# Substitutions in a minibinder against an NlpC/P60 domain protein

The target, an NlpC/P60 domain-containing protein from Lactobacillales: MFRKRSFLYLLAALYTVAALAFPAQAIHAKGKGTIASIPASDQNAHLPFKTATTKRQAILTTANDLIGIPYVWGGNDLSGFDCSGFIEYIFKSNGLYMPRTTNQQQYFGQPVDLNNVQPGDLYFFEEDNQVYHVALALEDGYYLHAPSPGKAVSYGHVGRFAPQFANRVINDL

The starting design, a 78-residue minibinder: QEVLSEEEFDERFPKFARKMEKGMSPSDMLIFLHRKLRKGDTPEVREAFEALRLQLKAERPELFETVLEIIEEEEAAE

The site on the target consisted largely of loops, which carried Trp73, Gly74, Asp82, Arg100, Thr101 and Ser148. A helix contributed Thr102 to Gln104, and a strand contributed Gln130, Tyr132 and His133. The binder met this surface with its helices and the loops between them.

Every structure and outcome here was computed, and none was measured in a laboratory. Each variant was made from the best design so far and compared with it.

## 1. Arginine in place of Glu6

Glu6, in the binder's first helix, packed against the target's Trp73. Following the substitution of arginine, which reversed the charge, predicted binding to the target was reduced.

Arg6 still lay against Trp73, and the binder's Met20 now packed there too. The contacts offered no clear explanation, though the negative charge of glutamate may have been useful. The starting design remained the best so far.

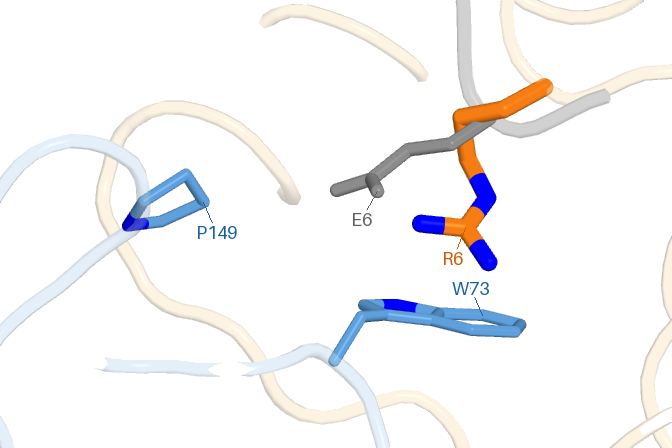
Arginine in place of Glu6, near the target's Trp73 and Pro149, with the old side chain in gray, the new one in orange and target residues in blue. The close-ups each come from a single predicted structure, whose polar contacts are dashed; the text follows the consensus of the predictions, so the two can differ.

## 2. Lysine in place of Glu59

Glu59, in the binder's fourth helix, only grazed the target's Trp73. Upon its replacement with lysine, the complex was predicted to form more readily.

Lys59 packed against Trp73. Lysine can lay its methylene groups along an indole ring, and its positive charge suits the electron-rich aromatic face better than a carboxylate does. Either property could have contributed. This variant became the best design so far, and Lys59 was carried forward.

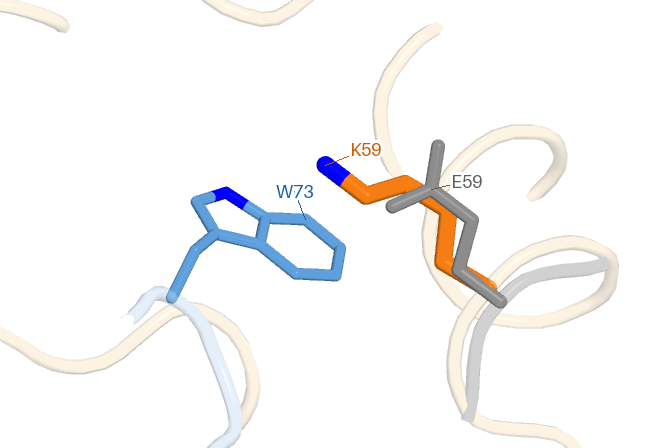
Lysine in place of Glu59, beside the target's Trp73.

## 3. Glycine in place of Ser25

Ser25, in the loop before the binder's third helix, packed against the target's Asp82. Glycine in its place tended to leave modelled binding alone.

Gly25 no longer packed on Asp82 and merely brushed the target's Tyr71 and Tyr132. The serine side chain therefore seemed to have offered little net benefit. The substitution was not kept.

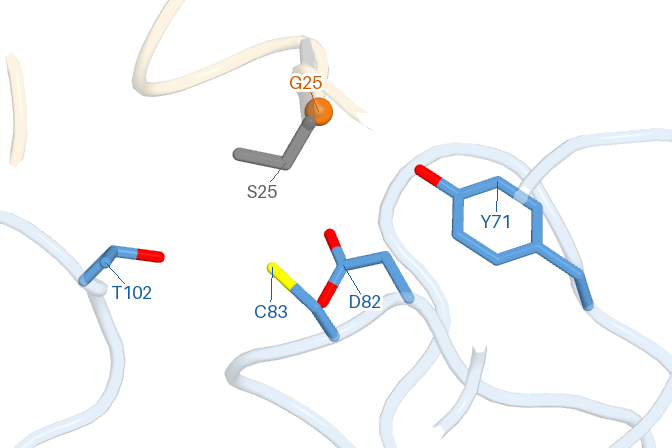
Glycine in place of Ser25, with the target's Tyr71, Asp82, Cys83 and Thr102.

## 4. Tyrosine in place of Arg60

Arg60, in the loop after the binder's fourth helix, packed against the target's Trp73 and Gly74 and hydrogen-bonded to the backbone of both. Compared with the best design so far, the variant with tyrosine here was predicted to bind far worse.

Tyr60 still packed on both residues but hydrogen-bonded only to Trp73. The binder's Leu56 and Lys59 lost their packing on that tryptophan, although Met20 gained some. Arginine can donate hydrogen bonds to neighboring backbone carbonyls at once, which a lone hydroxyl cannot match, and the rigid ring may also have unsettled nearby side chains. Arg60 was retained.

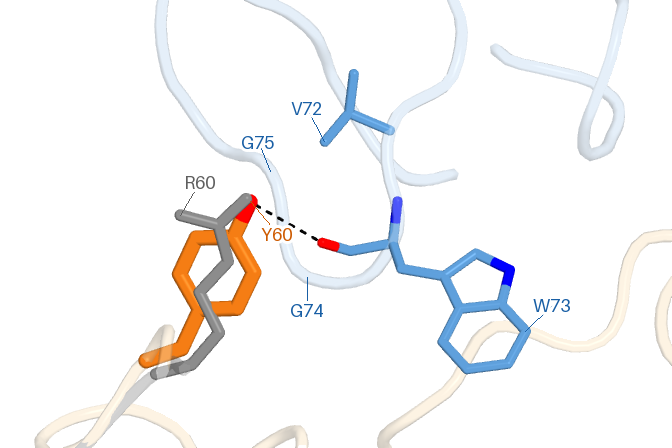
Tyrosine in place of Arg60, beside the target's Val72, Trp73, Gly74 and Gly75.

## 5. Glutamate in place of Phe32

Phe32, in the binder's third helix, packed against the target's Gln130. Putting glutamate there moved predicted binding essentially nowhere.

Glu32 also packed on Gln130, while elsewhere the backbone hydrogen bond between the binder's Glu21 and the target's Ser148 disappeared. Since an acidic side chain served about as well as an aromatic one, the contact with this polar target residue apparently did not depend on a ring. The best design so far kept Phe32.

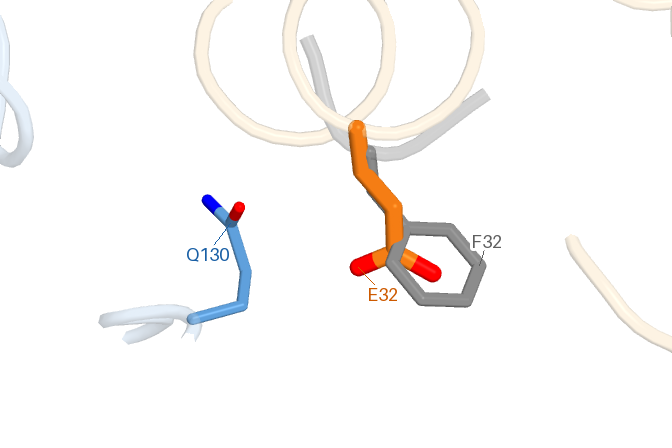
Glutamate in place of Phe32, beside the target's Gln130.

## 6. Glycine in place of Glu6

Glycine at binder position 6 removed the glutamate side chain that rested on the target's Trp73. Following this substitution, computed binding was reduced.

Gly6 made no lasting contact with the target, and the hydrogen bond from the binder's Glu21 to the target's Ser148 was again absent. Lost packing and the weak helix propensity of glycine might have contributed. Arginine had kept the packing and also fared worse, however, so the missing negative charge was the simpler shared explanation. Glu6 stayed.

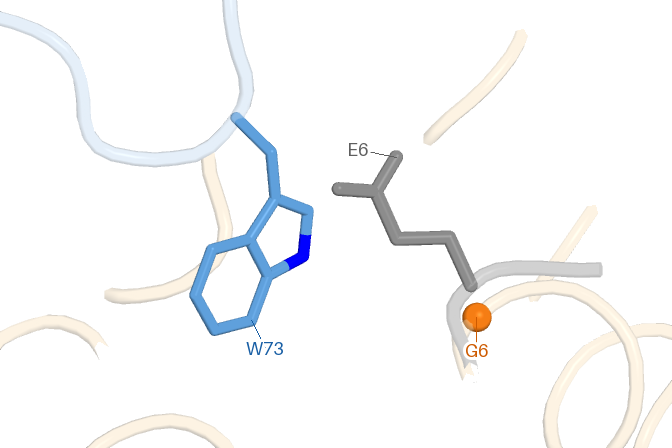
Glycine in place of Glu6, near the target's Trp73.

## 7. Lysine in place of Met20

Met20, in the binder's second helix, had only glancing contact with the target's Trp73, Ser148 and Pro149. Upon the substitution of lysine, the modelled complex formed about as readily as before.

The binder nevertheless shifted on the target. Lys20 packed on Trp73 and Pro149, while the binder's Ser27 reached the target's Thr101 and its Met29 reached Trp73. In exchange, Gln55, Leu56 and Lys59 of the binder came away from the tryptophan. The gains and losses appeared to cancel, and the substitution was not carried forward.

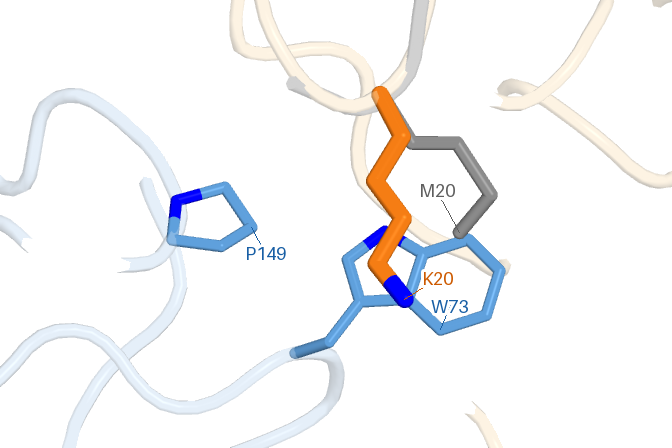
Lysine in place of Met20, with the target's Trp73 and Pro149, and the old binder laid onto the new pose.

## 8. Methionine in place of Glu6

Methionine offered an uncharged, flexible side chain where the binder's Glu6 met the target's Trp73. This substitution tended to worsen predicted binding, and by a large margin.

Met6 still packed on Trp73, but the binder's Ser25 lost the target's Asp82, and its Pro26 lost the target's Gly74. Touching the tryptophan was evidently not enough. All the replacements tried for Glu6 had removed a negative charge, which suggested that the charge mattered, although no partner for it was evident. Glu6 was again retained.

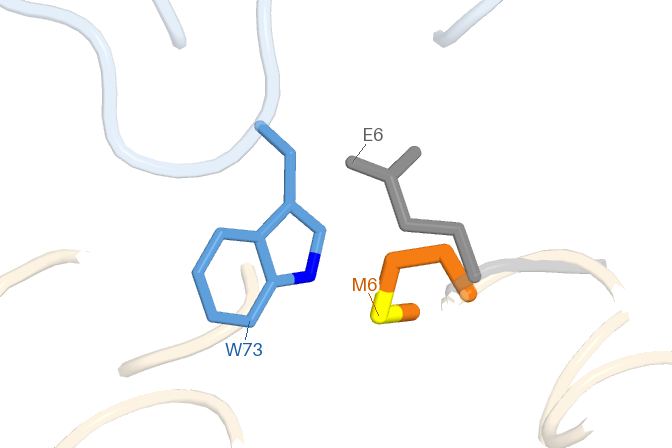
Methionine in place of Glu6, beside the target's Trp73, with the old binder laid onto the new pose.

## 9. Isoleucine in place of Leu63

Leu63, in the binder's fifth helix, packed against the target's Arg100. With the isomer isoleucine in its place, the prediction came out far worse than for the best design so far.

Ile63 touched both Arg100 and Gly74, and the binder's Asp28 gained a hydrogen bond to the backbone of the target's Thr102. However, the binder's Arg60 stopped packing on Trp73. Isoleucine branches closer to the backbone than leucine does, and that shape may have disturbed the seating of the nearby arginine. Leu63 was kept.

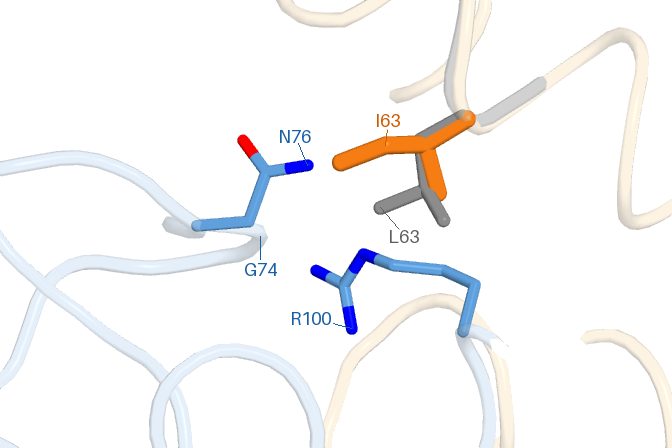
Isoleucine in place of Leu63, with the target's Gly74, Asn76 and Arg100, and the old binder laid onto the new pose.

## 10. Serine in place of Met20

Serine put a short, polar side chain where the binder's Met20 skimmed the target's Trp73, Ser148 and Pro149. In essence, this pushed expected binding neither up nor down.

Ser20 remained in faint contact with Ser148 and Pro149 only. With methionine, lysine and serine all performing alike, position 20 appeared to be a tolerant spot at the rim of the interface. The best design so far was unchanged.

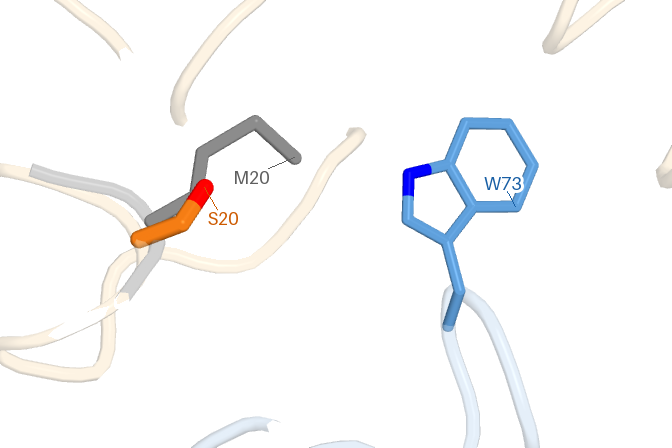
Serine in place of Met20, near the target's Trp73.

## 11. Isoleucine in place of Gly23

Gly23, in the loop after the binder's second helix, formed a backbone hydrogen bond with the target's His133. Following the introduction of isoleucine, predicted binding was greatly reduced.

The variant could not be placed reliably on the target, so its contacts could not be interpreted. Glycine allows close approach and backbone angles that are unfavorable for a β-branched residue. Isoleucine may have crowded the target, distorted the loop, or both. Gly23 was retained.

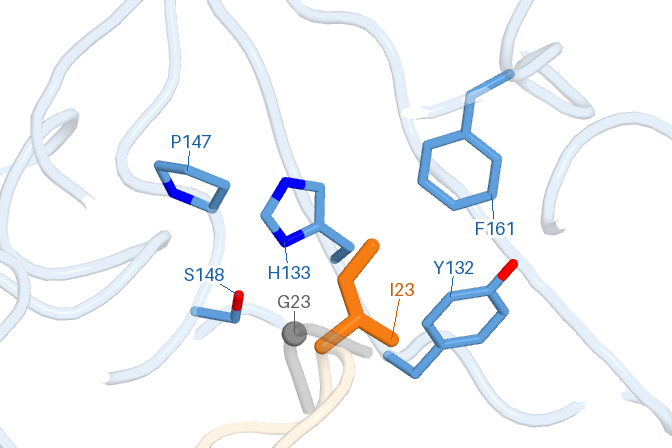
Isoleucine in place of Gly23, with the target's Tyr132, His133, Pro147, Ser148 and Phe161.

## 12. Alanine in place of Ser25

Alanine removed only the hydroxyl from the binder's Ser25, the loop residue that packed against the target's Asp82. Upon this substitution, the complex was predicted to form more readily.

Ala25 kept the packing on Asp82, so the contacts alone did not account for the gain. A methyl group plausibly filled a small space that glycine had left empty, without the cost of burying a hydroxyl that made no hydrogen bond to the target. This variant, with both Ala25 and Lys59, became the best design so far.

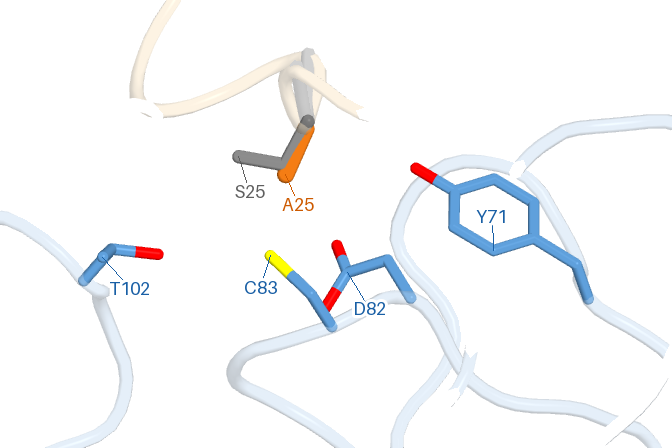
Alanine in place of Ser25, with the target's Tyr71, Asp82, Cys83 and Thr102.

## 13. Tryptophan in place of Pro26

Pro26, at the start of the binder's third helix, packed against the target's Trp73 and Gly74. Tryptophan in its place tended to make modelled binding much worse.

Trp26 touched Trp73 but not Gly74, and the binder's Gln55 and Leu56 lost their packing on Trp73. The binder's Asp28 gave up a hydrogen bond to the backbone of the target's Asn103 and engaged Gln130 and Tyr132 instead, while its Ile70 gained packing on Asn103. The bulky indole probably could not fit where the compact proline had sat, and it also lacked proline's ability to stiffen the start of a helix. Pro26 stayed.

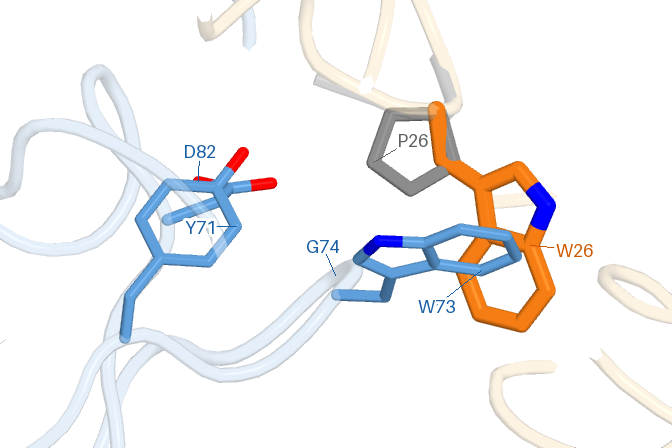
Tryptophan in place of Pro26, with the target's Tyr71, Trp73, Gly74 and Asp82.

## 14. Glutamate in place of Ile70

Ile70, in the binder's fifth helix, packed against the target's Gln104. The variant with glutamate here was roughly equivalent in predicted binding to the best design so far.

Glu70 hydrogen-bonded to the target's Thr101 and Asn103 and packed on Thr101 and Gln104. The binder's Arg35 also gained a hydrogen bond to Asn103. The new bonds may only have repaid the cost of stripping water from a carboxylate, so more contacts brought no clear advantage. The substitution was not adopted.

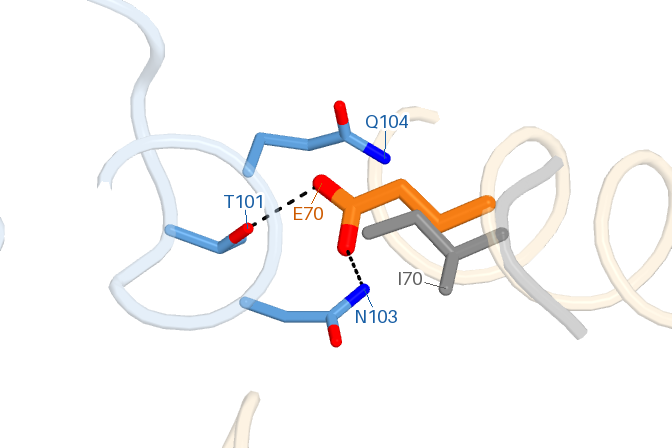
Glutamate in place of Ile70, with the target's Thr101, Asn103 and Gln104.

## 15. Leucine in place of Ala25

Leucine enlarged the side chain at binder position 25, where alanine packed against the target's Asp82. This pushed predicted binding sharply downward.

No dependable placement on the target emerged. Taken with the results for glycine, serine and alanine, this suggested a space with room for a methyl group but not for a large, branched side chain. Ala25 was retained.

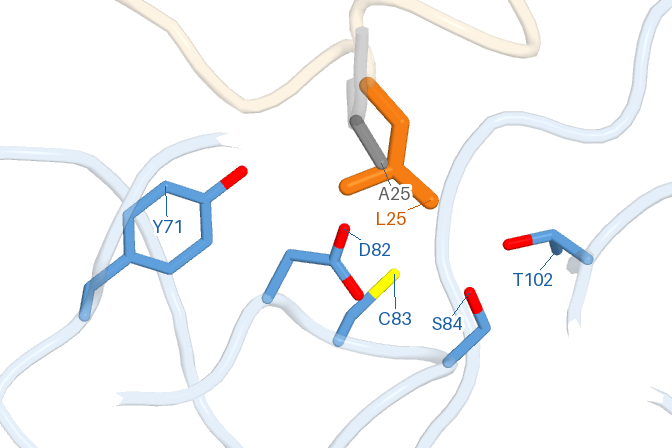
Leucine in place of Ala25, with the target's Tyr71, Asp82, Cys83, Ser84 and Thr102.

## The final design and what the target favors

The best design overall was variant 12, with lysine in place of Glu59 and alanine in place of Ser25. It was predicted to bind better than the starting design, and its interface was modelled with confidence.

The final sequence: QEVLSEEEFDERFPKFARKMEKGMAPSDMLIFLHRKLRKGDTPEVREAFEALRLQLKAKRPELFETVLEIIEEEEAAE

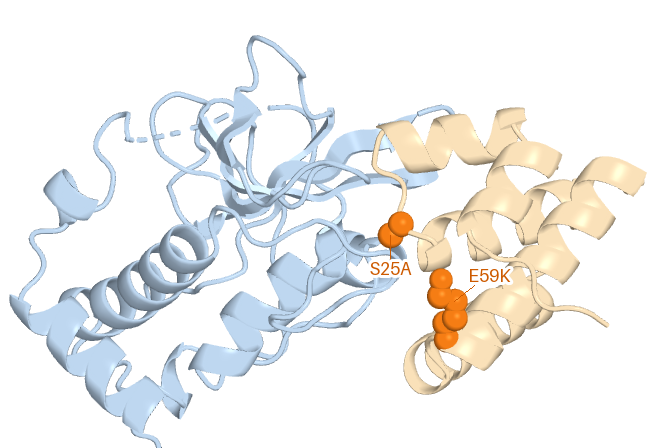
The whole final complex, with the target in pale blue, the binder in pale orange and the side chains that differ from the start as orange spheres.

The predictions favored a binder that surrounded the target's Trp73, here with Glu6, Pro26, Leu52, Gln55, Leu56, Lys59 and Arg60. Lysine was preferred to glutamate at position 59, whereas glutamate outperformed every alternative tried at position 6. Arginine at 60 suited the backbone of the target's Trp73 and Gly74, and leucine at 63, against the target's Arg100, was strongly preferred to isoleucine.

Where the binder approached the target's His133, Asp82 and Gly74, the predictions favored compact residues: glycine at 23, alanine at 25 and proline at 26. The binder's Asp28 and Arg35 supplied hydrogen bonds to the target's Thr102, Asn103 and Gln130, but were never varied. Binder positions 20, 32 and 70 accepted polar or charged replacements with no clear gain or loss.

The changes to avoid, on these predictions, were added bulk at binder positions 23, 25 and 26, loss of the acidic side chain at 6, an aromatic ring at 60 and β-branching at 63.